Tuning a helical minibinder against a YqcG toxin domain

The starting design was an 89-residue minibinder that rested its second and third helices against a loop-rich face of its target, a bacterial protein containing a toxin YqcG C-terminal domain. All structures and binding outcomes here were computed, and none was tested by experiment.

Target sequence: MLVHNAGDAYKRPSGYRKGVRDKTWEEAKANSPDEIVHDPKTGKPINPNEPWNMGHKPGYEFRKHRASAQERGIDRKQFLDEHNDSSHYRPELPSSNRSHSCEDMTDQYLGP

Starting design: MKEEIKEEFKKEFKKEFMKFVEKNYDKLTINELIDKQAEMFEKKTDKLRKEHPGFSEEYYDKLLIFKKNLENEVMQLFFKLKKIKKLLQ

Here is the predicted structure of the unmutated complex.
């Protein structure tokens, strides 16, 4: 890794583009057999009118994405385009999201 | 970077944004509020980074955890205020 982190082109974004959160929810709902969104760590249903977080799917973790971006030499714009792909995420309960216990331990990034 | 400055940033950010939520919850969607939080966070952390040479990426990552936790608090407050408003109608 040859890039200095001062003004890091791949610093973690603080948020998502308009519609990405909604699309993540709707995709999870559509892919669920009973159309109820479930927390992937506990299996509990997630109420859309209570807090939930954008959780990275296994293989799409930020650390892996950043490493892939550095290797590919992409600019900030392309990195953000990839970060904002709703299919990289699934809704999680806040307690599950904070734990990091379901992360894929390999270094392999599955996205662009 | 001094620990007092780190804690002052978090305290002031939370205070300011929770005040914004209370004033605007009936005018914005939850996703618009979340977007506003991210916008304010980005502006204020960019300023803090510029003003303090000791601002590290490790500290920034800790601030992102703070922001996510605050986001959850914001969602809880938003839905609570909406429920109270509905009961008063």
């Amino acid at each position: 890794m040859l890039v200095h982190n001062a003004g890091d082109a791949y610093k973690r974004p603080s948020g998502y583009r308009k519609g990405v959160r909604d699309k993540t929810w709707e995709e999870a709902k559509a892919n669920s057999p009973d159309e109820i969104v479930h927390d992937p760590k506990t299996g509990k249903p997630i109420n859309p009118n209570e807090p939930w977080n954008m959780g990275h799917k296994p293989g799409y973790e930020f650390r892996k994405h950043r490493a892939s971006a550095q290797e590919r030499g992409i600019d900030r714009k392309q990195f953000l385009d990839e970060h904002n792909d709703s299919s990289h995420y699934r809704p999680e309960l806040p307690s599950s999201n904070r734990s990091h216990s379901c992360e894929d331990m390999t270094d392999q990034y599955l996205g662009p | 970077m001094k620990e007092e400055i780190k804690e002052e940033f978090k305290k002031e950010f939370k205070k300011e944004f929770m005040k914004f939520v209370e004033k605007n919850y009936d005018k914005l969607t939850i996703n618009e509020l979340i977007d506003k939080q991210a916008e304010m966070f980005e502006k204020k952390t960019d300023k803090l980074r510029k003003e303090h040479p000791g601002f590290s990426e490790e500290y920034y990552d800790k601030l992102l955890i703070f922001k996510k936790n605050l986001e959850n608090e914001v969602m809880q407050l938003f839905f609570k205020l909406k429920k109270i408003k509905k009961l008063l109608q």

The binder's second helix ran past the target's Lys11, Ser14, Arg21 and Asp22. Its third helix reached from the target's Arg12 and Ser14 across to Asn97 and the loop around Pro51. Each trial mutated the best binder so far, called the parent sequence.

Trial 1 put threonine in place of Phe41 and tyrosine in place of Glu42, both in the second helix. Phe41 had rested on the target's Ser14, while Glu42 had hydrogen-bonded to that serine and formed a salt bridge with target Lys11. Binding after these mutations was predicted to be far weaker. No reliable pose emerged, and the pair was discarded. Lost packing, lost charge pairing or both could have been responsible.

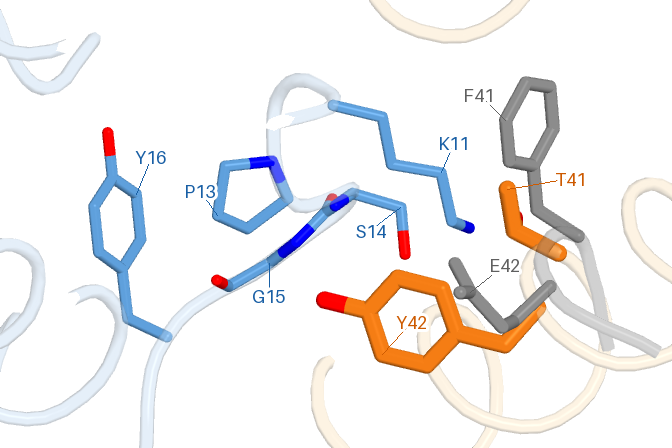
Tyrosine in place of Glu42 and threonine in place of Phe41, overlaid on the parent's pose near target Lys11 and Ser14, with old side chains gray, new ones orange and target residues blue. Each close-up shows one of several predicted models, with close polar atoms joined by dashes; the text goes by what most predictions agree on, which may be fewer bonds.

Trial 2 put alanine in place of Ile34, a second-helix residue that lay against the target's Arg21. The model said this greatly weakened the interface, and it could not place the binder with confidence. Arginine's long carbon stem offers a surface for nonpolar packing, and alanine was probably too short to cover it. Ile34 stayed.

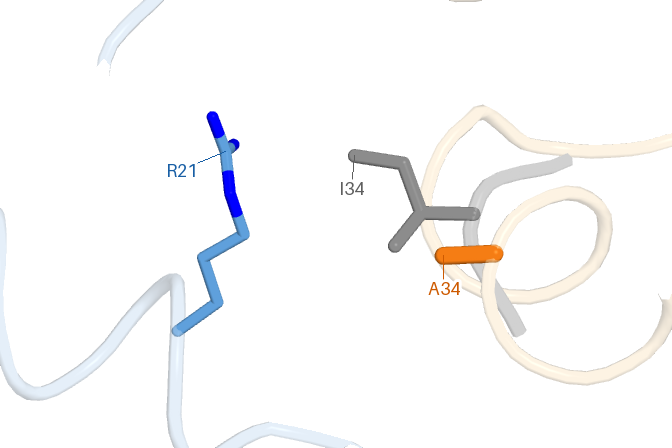
Alanine in place of Ile34, beside target Arg21.

Trial 3 combined glutamine in place of Ile34 with valine in place of Met75, in the third helix. The old residues had touched target Arg21 and Pro51, respectively. The pair was expected to weaken the complex severely and was dropped. The pose was uncertain, but polar glutamine and short, branched valine may each have been a poor substitute for the original packing.

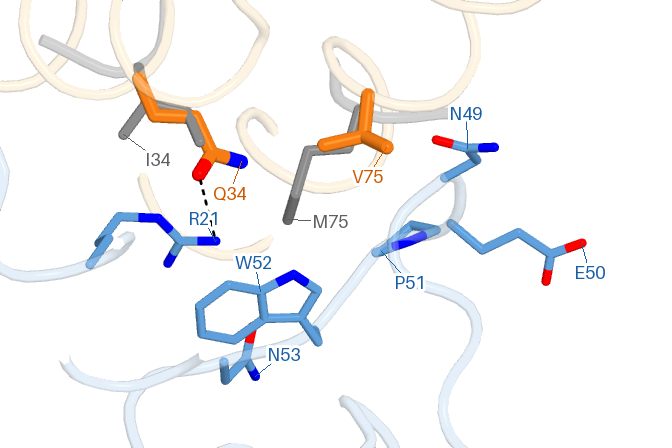
Valine in place of Met75 and glutamine in place of Ile34, with target Arg21 and Pro51.

Trial 4 put aspartate in place of Asn31 and arginine in place of Met75. From the second helix, Asn31 had hydrogen-bonded to target Arg21 and Asp22, while Met75 had covered target Pro51. Predicted binding was far weaker, with no dependable pose, so the parent sequence stood. Aspartate may have repelled Asp22, or arginine may have fitted badly beside the proline.

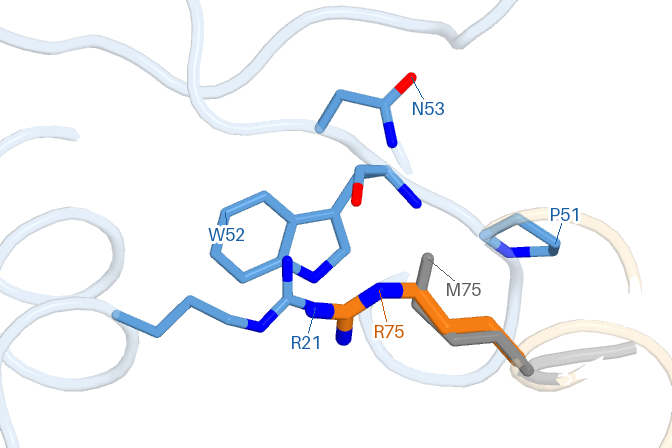
Arginine in place of Met75, overlaid on the parent's pose near target Arg21, Pro51 and Trp52.

Trial 5 changed the third helix, with leucine in place of Lys68 and serine in place of Phe79. Lys68 had hydrogen-bonded to target Asn97, and Phe79 had lain across target Asn49 and Glu50. The model indicated a weaker interface, and neither mutation was kept. Leu68 only grazed the target's Asn53 and Asn97, while Ser79 hydrogen-bonded to the backbone of Asn49. That bond apparently did not make up for the contacts given up.

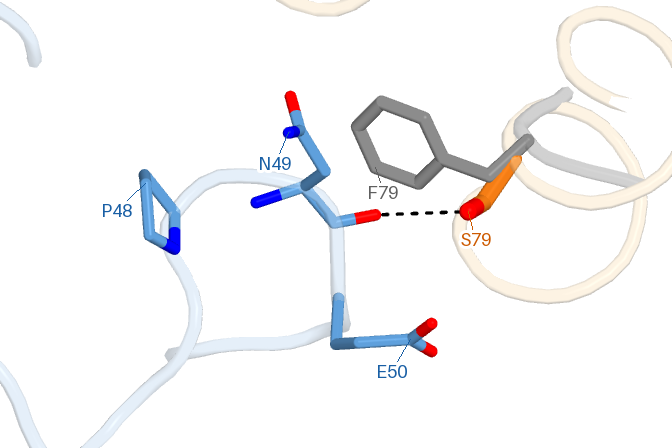
Serine in place of Phe79, with target Pro48, Asn49 and Glu50.

Trial 6 put lysine in place of Glu51, which had no lasting target contact, and leucine in place of Lys67, which had reached from the third helix to bond with the backbone of target Ser14. These mutations were expected to leave the complex about unchanged and were not adopted. Leu67 still leaned on Ser14. The binder's Glu71 gained a salt bridge to target Arg21 as its Asp46 lost one to target Lys11, so gains and losses may have cancelled.

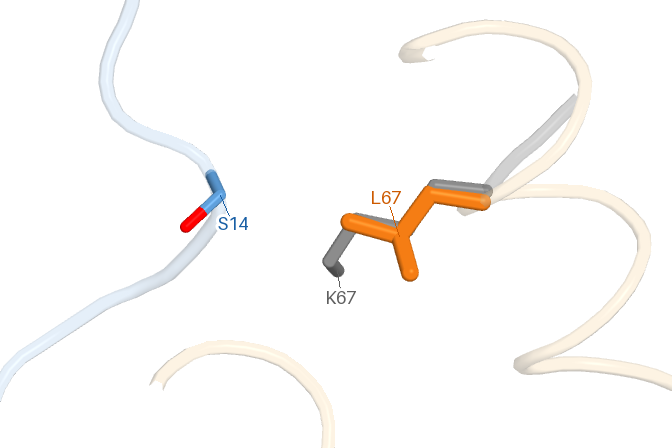
Leucine in place of Lys67, beside target Ser14.

Trial 7 put leucine in place of Phe41, whose ring had rested on target Ser14. Binding after this mutation was computed to be far weaker. With no trustworthy pose, the variant was set aside. Hydrophobicity alone seemed insufficient here, perhaps because the broad ring supported the binder's own helices as well as the contact.

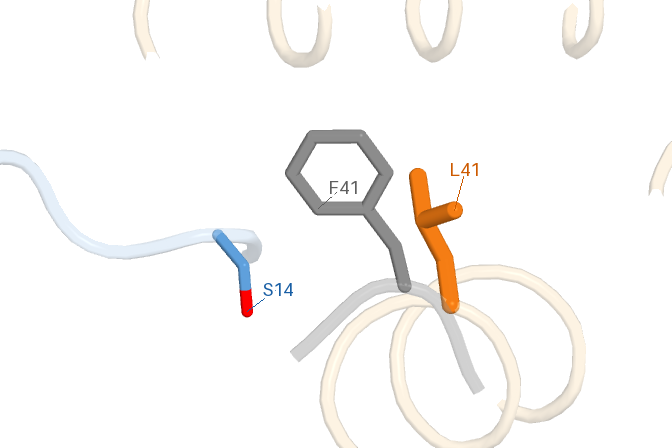
Leucine in place of Phe41, beside target Ser14.

Trial 8 put arginine in place of Ile34, next to target Arg21, and tyrosine in place of Phe79, over target Asn49 and Glu50. According to the model, the interface became much weaker and the pose unclear, so both were dropped. Repulsion between arginines was plausible, and every replacement of Ile34 had fared poorly, but tyrosine's share could not be separated.

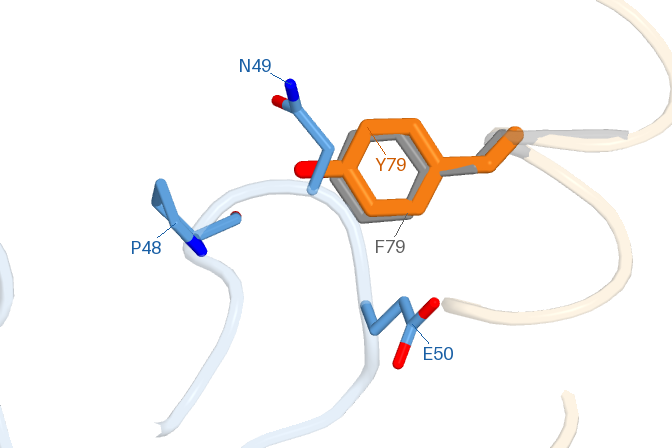
Tyrosine in place of Phe79, overlaid on the parent's pose near target Pro48, Asn49 and Glu50.

Trial 9 put arginine in place of Asn31 and alanine in place of Lys68. The former had hydrogen-bonded to target Arg21 and Asp22, the latter to target Asn97. The expected result was a far weaker complex, and the parent sequence was retained. No convincing pose formed. Arginine may have been too long and too positive beside Arg21, while alanine offered no side-chain hydrogen bond.

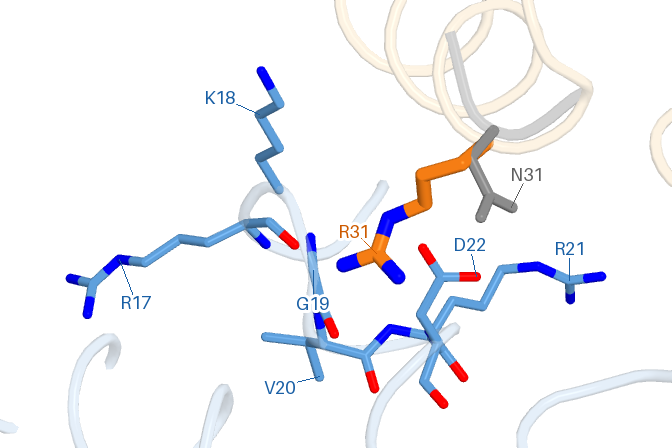
Arginine in place of Asn31, overlaid on the parent's pose near target Arg17 through Asp22.

Trial 10 put serine in place of Lys67, which had pressed against target Ser14 and bonded to its backbone. Binding after this mutation was predicted to be stronger, and the variant became the parent sequence. Ser67 made no persistent target contact, and the binder also lost the links from Asp46 to target Lys11 and from Lys68 to target Asn97. The contacts did not explain the gain, although a smaller side chain may have eased crowding near Ser14.

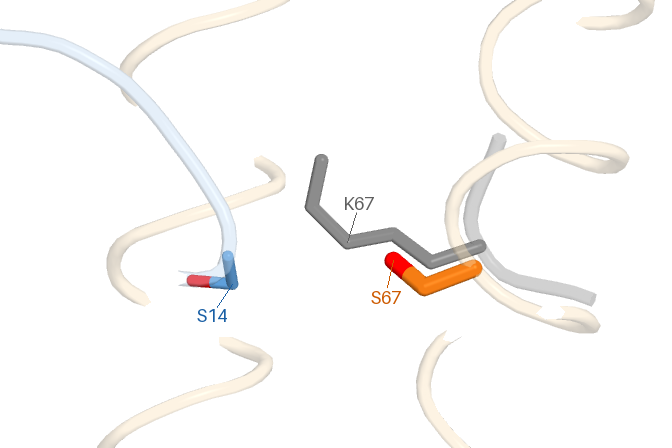
Serine in place of Lys67, with target Ser14.

Trial 11 put leucine in place of Ala38 and glutamine in place of Lys68. Ala38, in the second helix, had sat against target Ser14 with a backbone hydrogen bond, while Lys68 by now only brushed target Ser14 and Tyr16. The model said the pair weakened the interface drastically, leaving no credible pose, and it was rejected. Leucine may have been too bulky for so close an approach, though glutamine could have contributed.

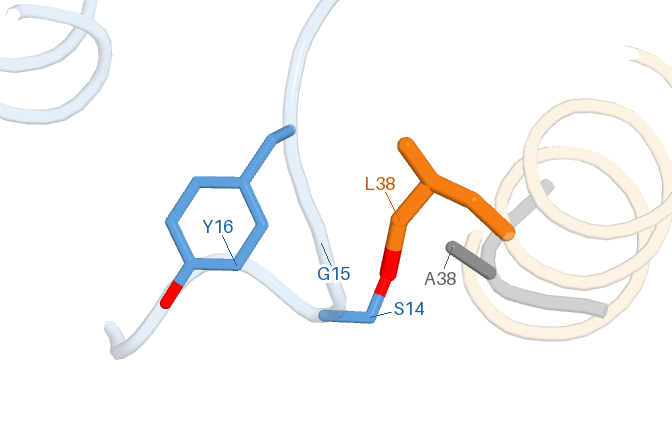
Leucine in place of Ala38, with target Ser14, Gly15 and Tyr16.

Trial 12 put proline in place of Glu57 and valine in place of Phe79, both in the third helix. Glu57 had been near the target's similarly charged Asp8, and Phe79 had covered target Asn49 and Glu50. The mutations were expected to weaken the complex greatly and were not kept. Val79 scarcely reached Asn49, and the binder shifted. Its Asp46 regained the salt bridge and its Asn31 settled against target Asp22, but Ala38, Phe41 and Tyr60 lost contacts with the target's Ser14 and Arg12. Proline may have disturbed the helix, and valine probably covered too little surface.

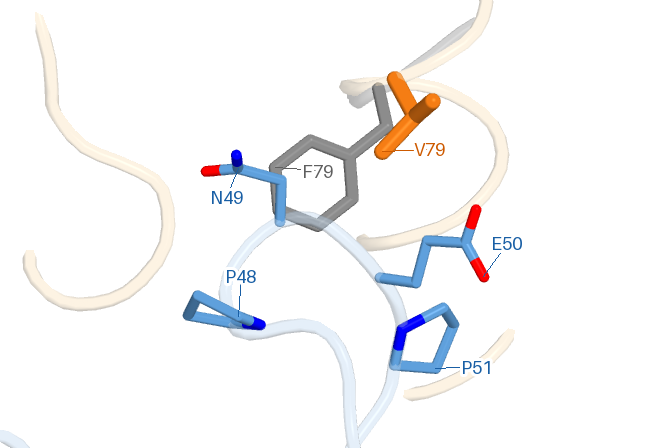
Valine in place of Phe79, with target Pro48 through Pro51.

Trial 13 put serine in place of Ala38, against target Ser14, and glutamine in place of Met75, against target Pro51. Modelled binding was stronger, and both mutations joined Ser67 in the parent sequence. Ser38 kept the backbone hydrogen bond and added bonds to the target's Ser14 and Gly15 backbone. Gln75 stayed on Pro51 and bonded to the backbone of target Trp52. Loops often leave backbone groups exposed, and these similarly sized polar replacements seemed to satisfy them, though neither could be credited alone.

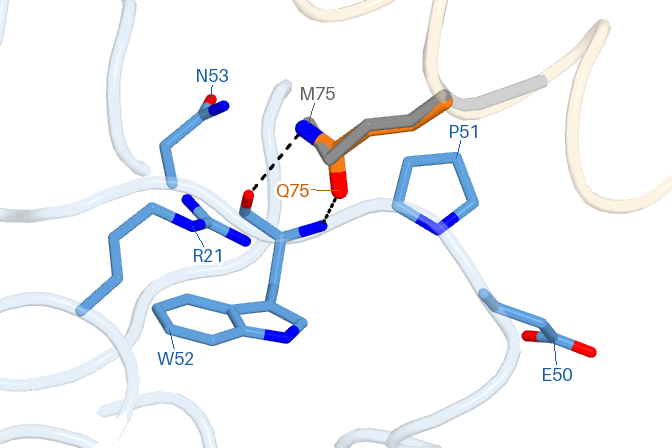
Glutamine in place of Met75, with target Pro51, Trp52 and neighbors.

Trial 14 put phenylalanine in place of Tyr25, in the first helix, and leucine in place of Ser67. Neither old residue had steadily touched the target. The model reported a weaker interface, so the parent sequence stood. Leu67 and Ser38 now pressed on target Ser14, but Phe41 lost its contact there, and Ser38 traded its recently gained bonds for one to the Ser14 backbone. This fitted the idea of crowding at position 67, without ruling out an effect of Phe25.

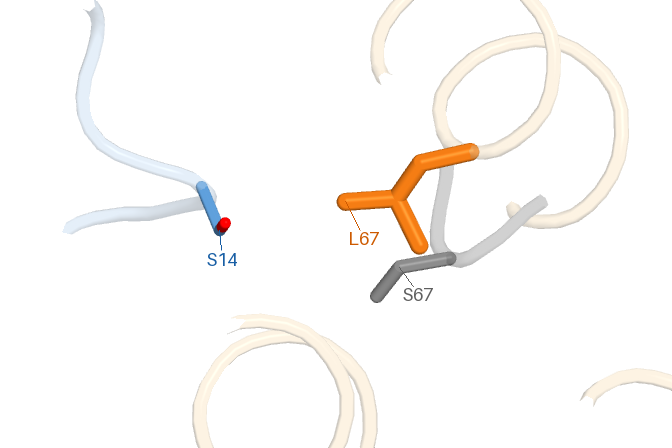
Leucine in place of Ser67, beside target Ser14.

Trial 15 put serine in place of Asn31, the partner of target Arg21 and Asp22, and lysine in place of Gln75, the partner of target Pro51 and Trp52. The complex was expected to be far weaker, and the pair was discarded. No pose was well supported. Serine may have been too short to bridge its partners, and lysine lacked glutamine's ability to both donate and accept hydrogen bonds.

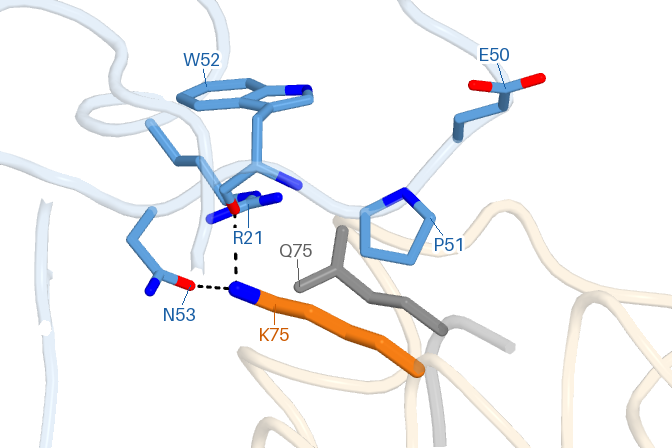
Lysine in place of Gln75, with target Arg21, Pro51 and Trp52.

Trial 16 put phenylalanine in place of Leu77, a third-helix residue with no regular target contact. Binding after this mutation was predicted to be far weaker, and leucine stayed. Phe77 did not engage the target either. The binder's Asn31 gained packing against target Asp22, but Ser38 lost hydrogen bonds to target Ser14 and Gly15. The larger ring may have acted indirectly, by altering how the binder's helices fitted together.

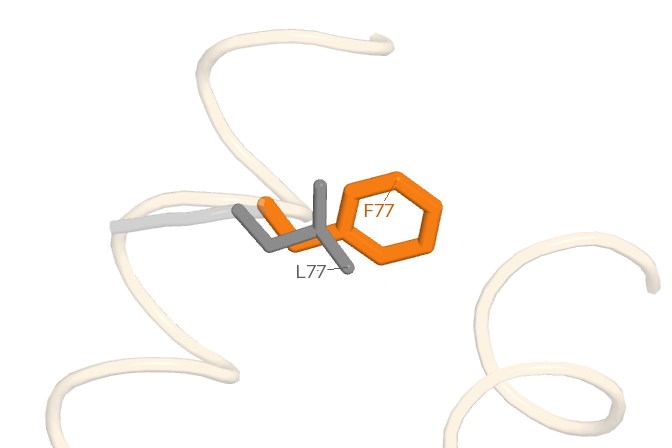
Phenylalanine in place of Leu77, with no target residue near enough to draw.

Trial 17 put aspartate in place of Glu42 and alanine in place of Gln76. Glu42 had paired with target Lys11 and both bonded to and rested on target Ser14, whereas Gln76 had only skimmed target Pro51. The model said the interface remained about as strong, and the parent sequence was kept. Asp42 retained only a hydrogen bond to Ser14, and Ala76 still skimmed Pro51, suggesting that the salt bridge was dispensable in this setting.

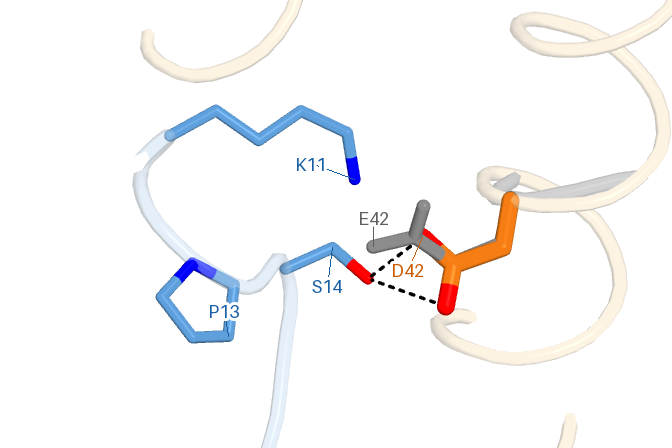
Aspartate in place of Glu42, with target Lys11, Pro13 and Ser14.

The best design overall came from trial 13, with serine in place of Ala38, serine in place of Lys67 and glutamine in place of Met75. It had a confidently modelled interface and was predicted to bind far better than the start.

Final design: MKEEIKEEFKKEFKKEFMKFVEKNYDKLTINELIDKQSEMFEKKTDKLRKEHPGFSEEYYDKLLIFSKNLENEVQQLFFKLKKIKKLLQ

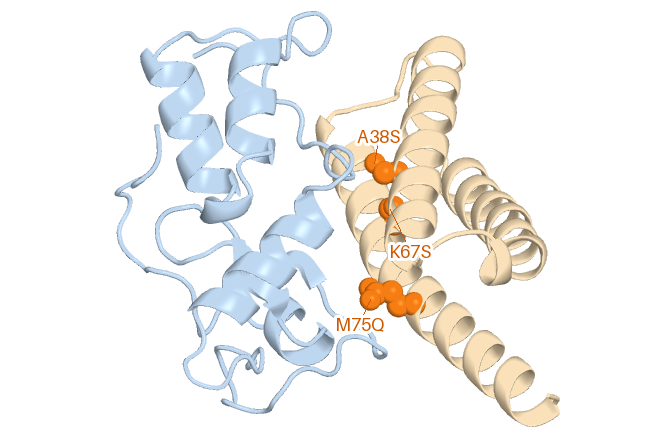
The whole final complex, with the target pale blue, the binder pale orange and the side chains that differ from the start as orange spheres.

For this target, the predictions favored a close, uncrowded fit around its Ser14 loop. On the binder, that meant a small residue such as serine at 38, phenylalanine at 41, an acidic hydrogen-bond partner at 42 and serine at 67, with Tyr60 and Leu64 lying along the same loop. At the target's Arg21 and Asp22, they favored the neutral amide of Asn31 and the nonpolar bulk of Ile34, accompanied by a salt bridge from Glu71. Along the target's Asn49 to Trp52 loop, they favored phenylalanine at 79 and glutamine at 75, the latter tested only alongside Ser38.

The predictions disfavored shrinking Ile34, swapping Phe41 for leucine and enlarging Leu77, even though it lay outside the interface. On the less certain evidence of paired mutations, they also argued against bulk at 38, charge at 31, positive charge at 34 or 75, proline at 57 and small side chains at 79.